# Substitutions in a minibinder against a CMP/dCMP-type deaminase domain-containing protein

The target was a CMP/dCMP-type deaminase domain-containing protein.

Target sequence: MKHTTWLKIAEVVAEESKCISQKVGCVIVKNNRVLSTGYNGTPSKQPNCCDVNQHLVNDGRFQDWVDDAAKHEHHEWSNIHEIHAEMNALLYSSPTERQGATLYTTLQPCYTCSKLIAGSGITRVIYHKSYPRTPPEAIKVLEDAGIIVNCIYDKGMNQ

Starting minibinder sequence: SEEEPYIDADFATALENLYRKKHGLEPLKFKEIPGEPPKKLSKDKKKYEKMYKKLEKIIREDENN

Predicted complex (target, then binder):
Amino acid sequence: MKHTTWLKIAEVVAEESKCISQKVGCVIVKNNRVLSTGYNGTPSKQPNCCDVNQHLVNDGRFQDWVDDAAKHEHHEWSNIHEIHAEMNALLYSSPTERQGATLYTTLQPCYTCSKLIAGSGITRVIYHKSYPRTPPEAIKVLEDAGIIVNCIYDKGMNQ
Amino acid sequence: SEEEPYIDADFATALENLYRKKHGLEPLKFKEIPGEPPKKLSKDKKKYEKMYKKLEKIIREDENN
């Protein structure tokens, strides 16, 4: 299967995220066969993002008053309570089986995920969307580990 | 309780079963989430089937290109 097909599959995985800010999906693949999937969310049996901010979602006011204050509060909450898609995919994969695997993700990995991926046995990372505020050092962490990193855009971009 | 499927594994199970169907292998059984009653299983099964069909369409389109 093409890399773009696996990224489309990762986008379907991302639709399950309950995050009101960013929905991210990740798929780990080896020999054209899935090893694991993950999306960003809170750990099992804990409130998810929309449970904590249900009144904002239900009232449709997230965009109206989540300017700076609620955006910062959500960011702080998410840093403590949500697990990134890449982390979940790694947790649900066998370390032995994922050696030499490719990680597909819908959003460029952050610093923390990049460090975990660098130590995981993954040999290629392919992502769909760049995150403009991610420092170039996050990609360098992967490349210094010998990991091949590619950004492939959505359909309509020939990548 | 009984053996139940993990929701977090639904995508991996669906993708593996699509591979198995293509190669003439028996599918993996989908298990219920531990500790929940059977009516939550019916919601998860319907969600699983919708997801399976969506993934099948994506893979089929790849084979046609």

Every structure and every statement about binding below came from computation, not from experimental measurement.

## The first helix and the target's central strands

The first variant introduced E4Q into the binder's first helix, where E4 had no steady contact with the target. It was predicted to bind worse than the starting design, which remained the parent sequence. Q4 lay against target S44 and Y92 and hydrogen-bonded to Y92, but the binder shifted. Its N-terminus gained hydrogen bonds with target S44, K45 and Q46, while binder F11, Y19 and K54 lost their packing against target E16, R33 and V12, respectively. The new bonds apparently did not repay that loss.

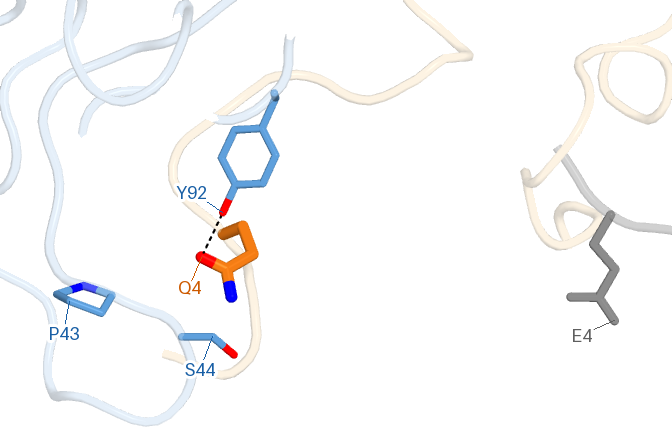
The E4Q site near target P43, S44 and Y92, with the earlier binder overlaid on the new pose, the old side chain in gray, the new one in orange and target residues in blue. Only one of the repeated predictions is pictured each time, with dashes for its possible hydrogen bonds; the text goes by what most predictions agree on, which may be fewer bonds.

A12V enlarged a binder alanine that only grazed target V34, S36 and T37. Predicted binding was essentially unchanged, and the substitution was not kept. V12 rested on target S36 in a shifted pose that brought binder P5 and I7 against target P43 and Y92. Binder D8 also approached the similarly charged target E16, which may have offset the added packing.

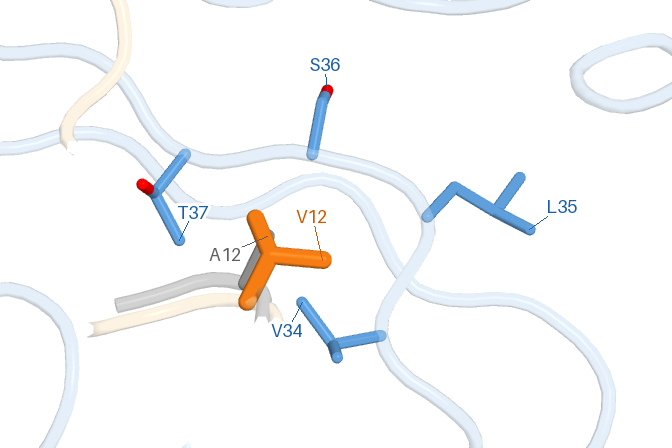
A12V beside target V34, L35, S36 and T37.

## The helix ends and target T5 and R33

Near the end of the binder's second helix, D62H replaced an aspartate that packed against and hydrogen-bonded to target T5. By the model, this variant was far less likely to bind, and D62 stayed. The binder could not be placed with confidence, so no new contacts could be read. A bulkier, largely neutral ring may have been a poor replacement for a carboxylate near the target's N-terminal lysines.

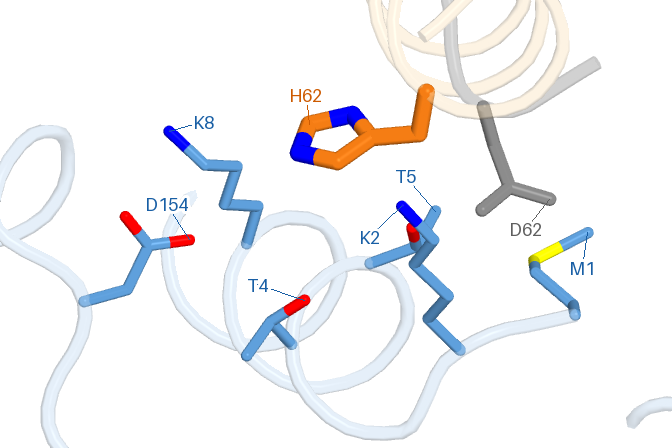
D62H with target M1, K2, T4, T5 and K8.

Y19R exchanged the binder tyrosine that lay against target R33 for an arginine. The modelled interaction got weaker, and the tyrosine was retained. R19 merely brushed target M1 and N32, and the binder moved, gaining hydrogen bonds to target Y39 and Y92 while its F11 lost contact with target V12, V13 and E16. An aromatic ring can lie favorably along an arginine, whereas another positive charge was probably unwelcome there.

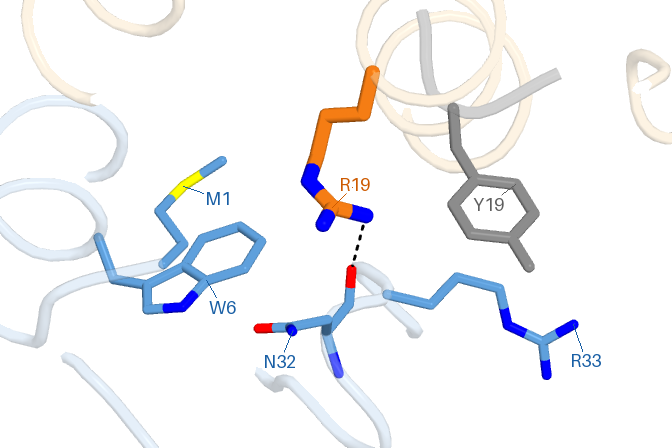
Y19R with target M1, W6, N32 and R33.

R20D reversed the charge of a binder arginine that sat close to the likewise positive target R33. This substitution was predicted to diminish binding and was set aside. D20 did form a salt bridge with target R33, but the pose shifted. The binder's N-terminal residues gained hydrogen bonds, while its F11, K54 and I59 came away from target E16, V12 and M1, respectively. Resolving a local repulsion seemed to cost more elsewhere than it returned.

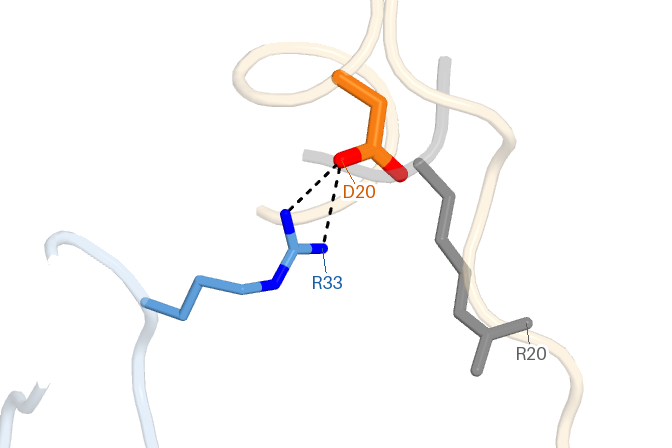
R20D next to target R33.

## The first helix along target R33 to Y39

D8N removed the charge from a binder aspartate that had no steady partner on the target. The variant was predicted to bind better and became the parent sequence. N8 packed against target T37 and hydrogen-bonded to it through its own backbone. A neutral amide is generally easier to bury than a carboxylate, which may have let this part of the helix settle against the strand.

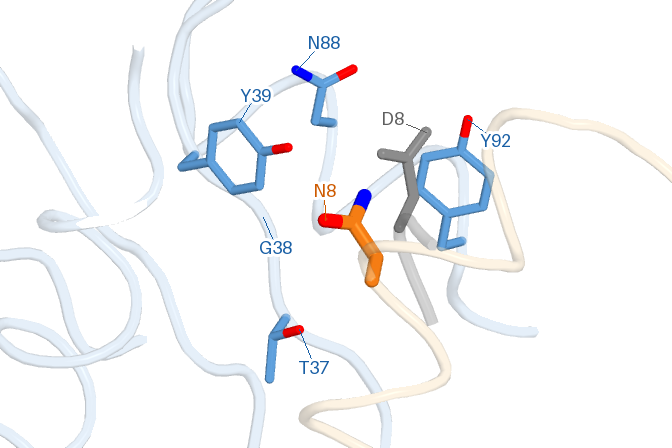
D8N among target T37, G38, Y39, N88 and Y92.

On that background, E16I replaced the binder glutamate that formed a salt bridge with target R33. Predicted binding was far weaker, so the glutamate was kept. No reliable pose emerged for the variant. Isoleucine cannot pair with an arginine's charge, and the result suggested that the salt bridge helped to anchor the first helix.

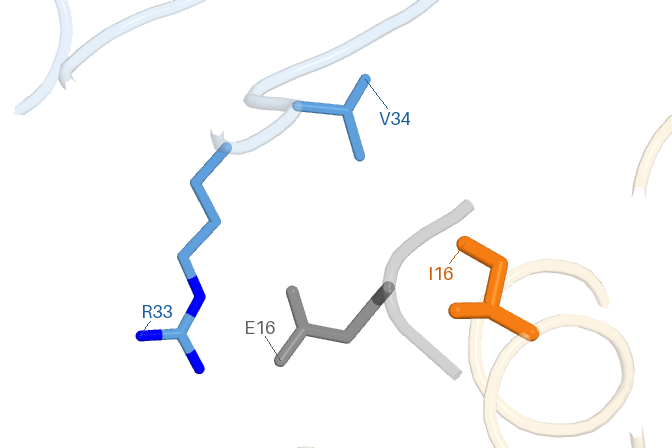
E16I near target R33 and V34, with the variant overlaid on the earlier design's pose.

## The binder's N-terminus and target Y39 and Y92

The next variant combined P5R and K40R. Binder P5 had only glancing contact with target Y92, and K40, in the binder's long loop, had no steady contact. Together the substitutions were predicted to boost binding, and both entered the parent sequence. R5 lay against target Y92 and hydrogen-bonded to it through the binder backbone, while R40 remained unengaged. Binder S1 and E2 gained hydrogen bonds to target T42 and S44, and binder E4 met target Y39. Replacing proline frees a backbone NH and may have helped seat the N-terminus, but neither substitution was tested alone.

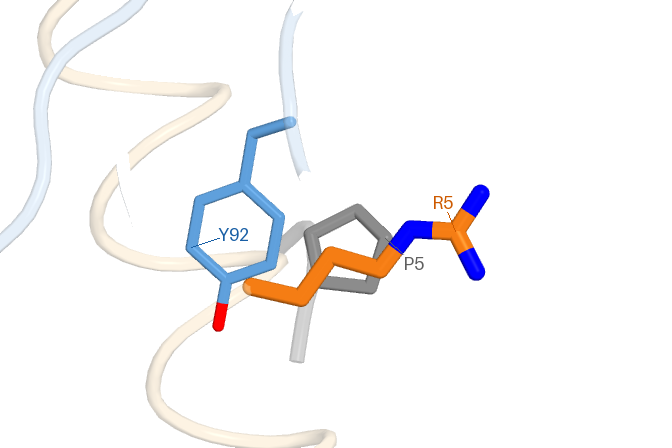
P5R beside target Y92.

S1V and E4L were then introduced together. Binder S1 had shared a backbone hydrogen bond with target T42, while binder E4 packed against target Y39 and G41 and bonded to the T42 backbone. The pair was predicted to bind worse than the parent sequence and was dropped. V1 touched target Q46, and L4 kept the packing against target Y39 and G41, but neither bonded to T42. Binder E2 and I7 also lost their contacts with target S44 and E16, and binder K47 approached the positive target K18. Lost polar contacts were a plausible cause, although the effects of the substitutions could not be separated.

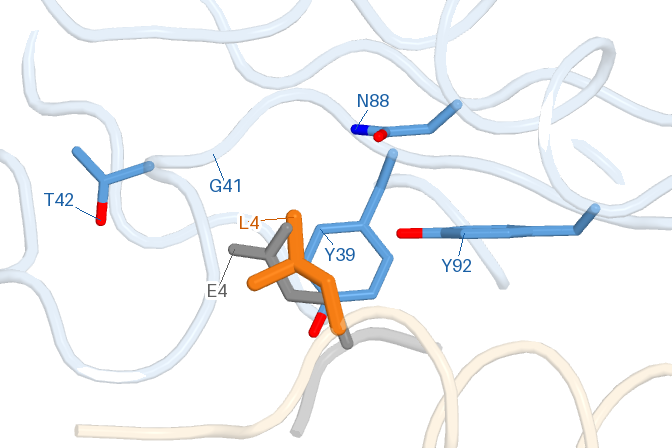
E4L with target Y39, G41, T42, N88 and Y92.

N8S shortened the binder asparagine, which by then hydrogen-bonded to target T37 and the G38 backbone and packed against target T37, G38, Y39 and Y92. The modelled interaction stayed about as strong, and N8 was retained. S8 preserved the bond from its backbone to target T37 and the contact with target Y92. Since serine and asparagine performed alike, a small, uncharged polar residue may have mattered more than the amide's additional contacts.

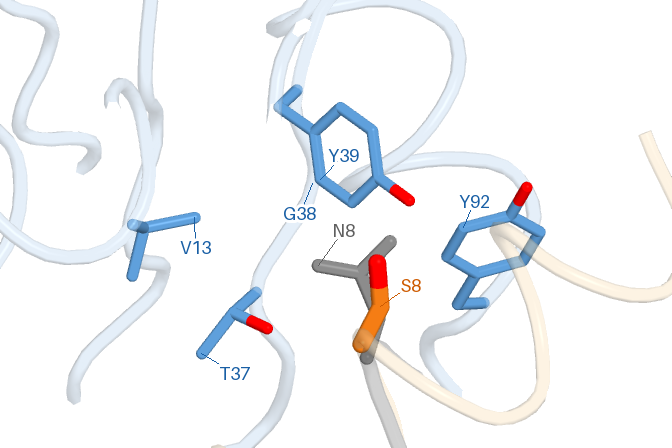
N8S with target V13, T37, G38, Y39 and Y92.

E4Q was next made in the current parent sequence, where binder E4 lay against target Y39 and G41 and bonded to the backbone of target T42. Predicted binding was stronger, and the substitution was carried forward. Q4 hydrogen-bonded to target N88 and the Y39 backbone and packed among target Y39, N88 and Y92. Binder I33 and P34 also reached target Y92. Binder N8 let go of target G38 and traded its own backbone's bond to target T37 for a bond to that residue's backbone. The same substitution had been unfavorable in the starting design, so the intervening changes had probably positioned the helix to use the amide, which can both donate and accept hydrogen bonds.

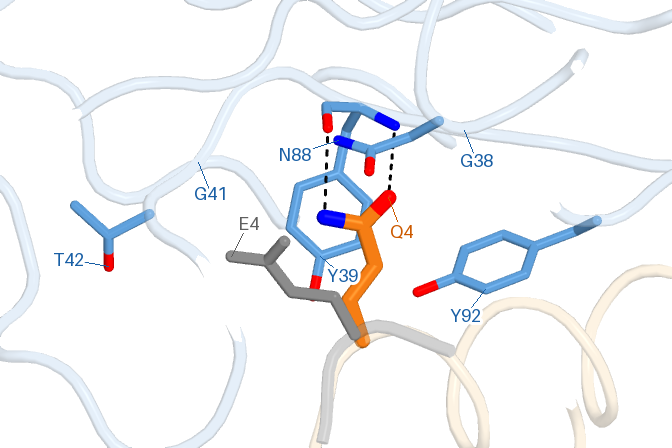
E4Q among target Y39, G41, T42, N88 and Y92.

## Both helices and the target's N-terminal region

D62E lengthened the binder aspartate that packed against target K2 and T5, hydrogen-bonded to T5 and now formed a salt bridge with target K8. The variant was about as likely to bind, by the model, and was not adopted. E62 kept the salt bridge, lay against target T5 and K8, and bonded through its backbone to target K2. Either acidic residue therefore seemed adequate. Binder I33 and P34 lost contacts around target Y92 and S93 at no evident cost.

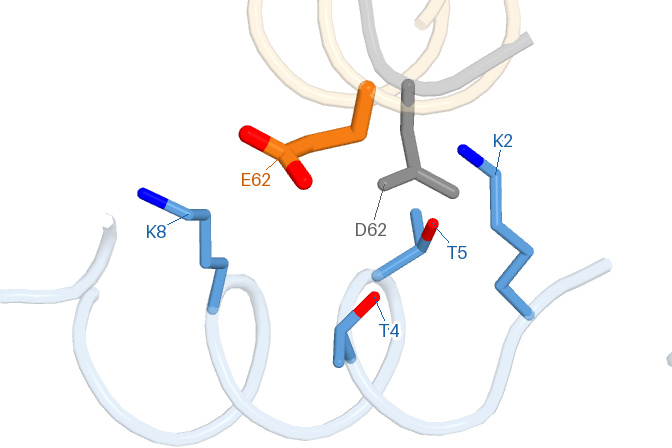
D62E with target K2, T4, T5 and K8.

Another variant paired A12V with M51I. Binder A12 only skimmed target V34, and binder M51 had no steady target contact. Predicted binding hardly moved, leaving the parent sequence as it was. V12 packed against target V34 and S36, I51 found no partner, and the binder loop again lost contacts with target Y92 and S93. As in the earlier A12V variant, the extra bulk appeared to be tolerated without being useful.

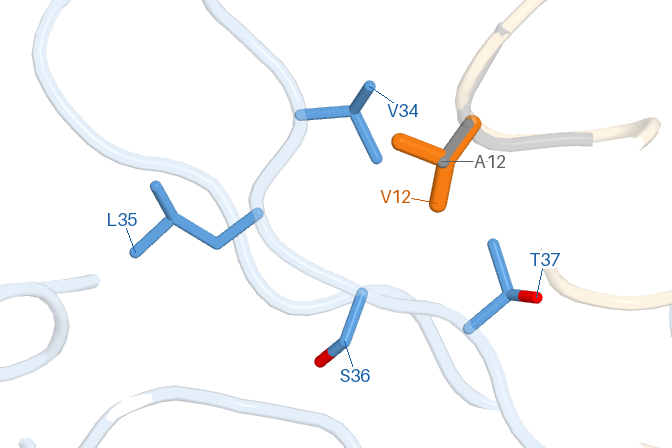
A12V, in the paired variant, beside target V34, L35, S36 and T37.

I59V trimmed a binder isoleucine that rested against target M1 and I9. This had little effect on the modelled interaction, and I59 stayed. V59 reached target M1 but not I9, and the same loop contacts were lost. Binder D62, however, gained packing against target M1 and a hydrogen bond to the target K2 backbone, which may have compensated.

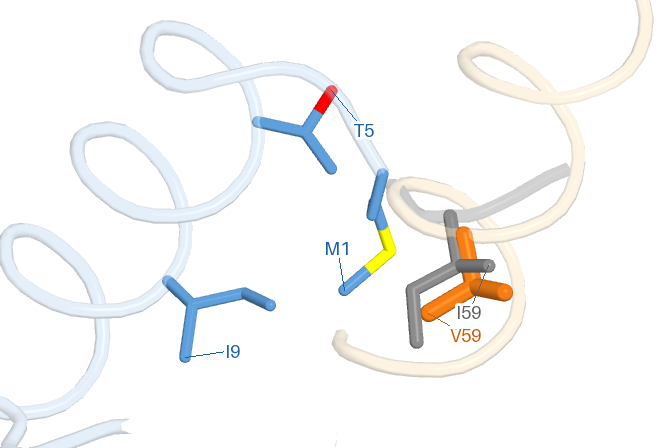
I59V with target M1, T5 and I9.

L15F placed an aromatic ring where the binder leucine nestled among target W6, I9 and V34. The variant was predicted to bind far worse and was discarded. F15 still touched target I9 and V34 but no longer W6. Elsewhere, binder K47 moved near the positive target K18 and the loop left target Y92, although binder D62 gained contacts and binder R20 drew away from target R33. These mixed changes did not fully explain so large an effect, but the rigid ring probably fitted this hydrophobic patch less well than leucine.

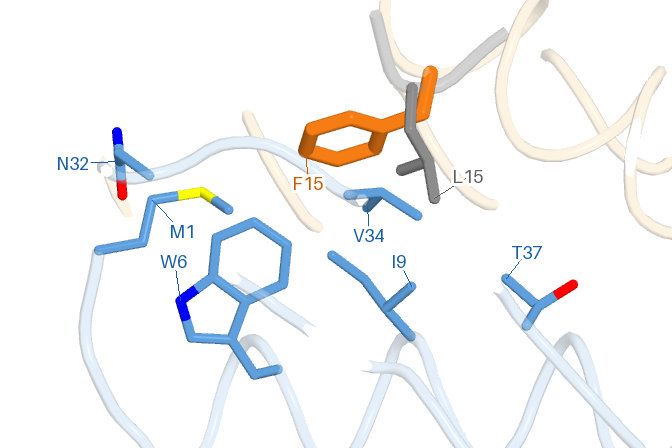
L15F among target M1, W6, I9, N32, V34 and T37.

## The binder's loops and the interface edges

G35K was combined with D62E. Binder G35, in the long loop, had no steady target contact, whereas binder D62 engaged target K2, T5 and K8. The modelled interaction became much weaker, and neither substitution was kept. K35 made no steady contact. E62 packed against target M1, K2 and T5 and hydrogen-bonded to T5 and the K2 backbone, but lacked the salt bridge to target K8. The loop's contacts with target Y92 and S93 vanished, as they had in neutral variants. Because D62E alone had made little difference, the result implicated G35K or the combination, perhaps because the loop needed glycine's backbone freedom.

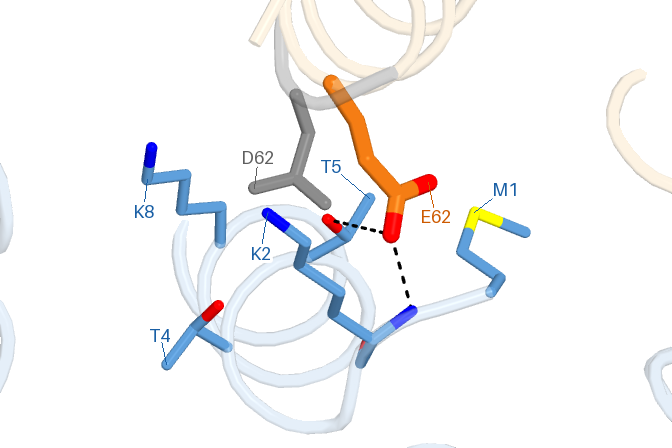
D62E, in the paired variant, with target M1, K2, T4, T5 and K8.

E2K reversed the charge of binder E2, which had no steady target contact in this parent sequence. Binding was predicted to be much the same, and the glutamate remained. The new lysine also found no partner, and the loop contacts with target Y92 and S93 were again lost. Charge at this position appeared to matter little.

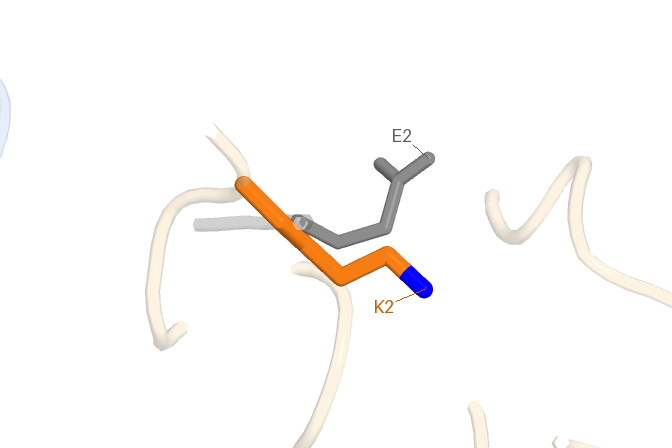
E2K on the binder, with no target residue close enough to be drawn.

## The interface as a whole

The best design carried E4Q, P5R, D8N and K40R. It was predicted to bind far better than the starting design, and its interface was modelled with confidence.

Final sequence: SEEQRYINADFATALENLYRKKHGLEPLKFKEIPGEPPKRLSKDKKKYEKMYKKLEKIIREDENN

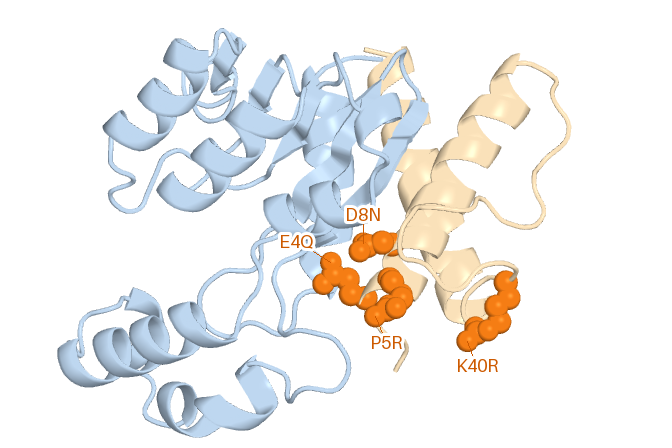
The whole final complex, with the target in pale blue, the binder in pale orange and the side chains that differ from the start as orange spheres.

The predictions favored a binder that preserved a hydrophobic center. Binder F11 covered target V12, V13, E16 and T37, while binder L55, I58 and I59 lined the target's N-terminal region from M1 to V12. Binder position 15 suited leucine much better than phenylalanine against target W6, I9 and V34, whereas positions 12 and 59 tolerated valine.

Around that center, the model favored an acidic residue at binder position 16 and a tyrosine at 19, both facing target R33, and aspartate or glutamate at 62, near target T5 and K8. Binder K47 and K54 formed salt bridges with target E16 and E15, although neither was varied. The predicted gains centered on the start of the first helix. There the favored binder residues were a small, neutral polar side chain at 8 against target T37, arginine at 5 against target Y92 (tested only with K40R), and, once those were present, glutamine at 4 bonding to target Y39 and N88.

The predictions argued against isoleucine at binder position 16, arginine at 19, histidine at 62, hydrophobic replacements at 1 and 4 together, and lysine at 35, at least alongside D62E. They also disfavored new polar contacts, even the salt bridge of R20D, when these came with a shift that loosened the packing around binder F11.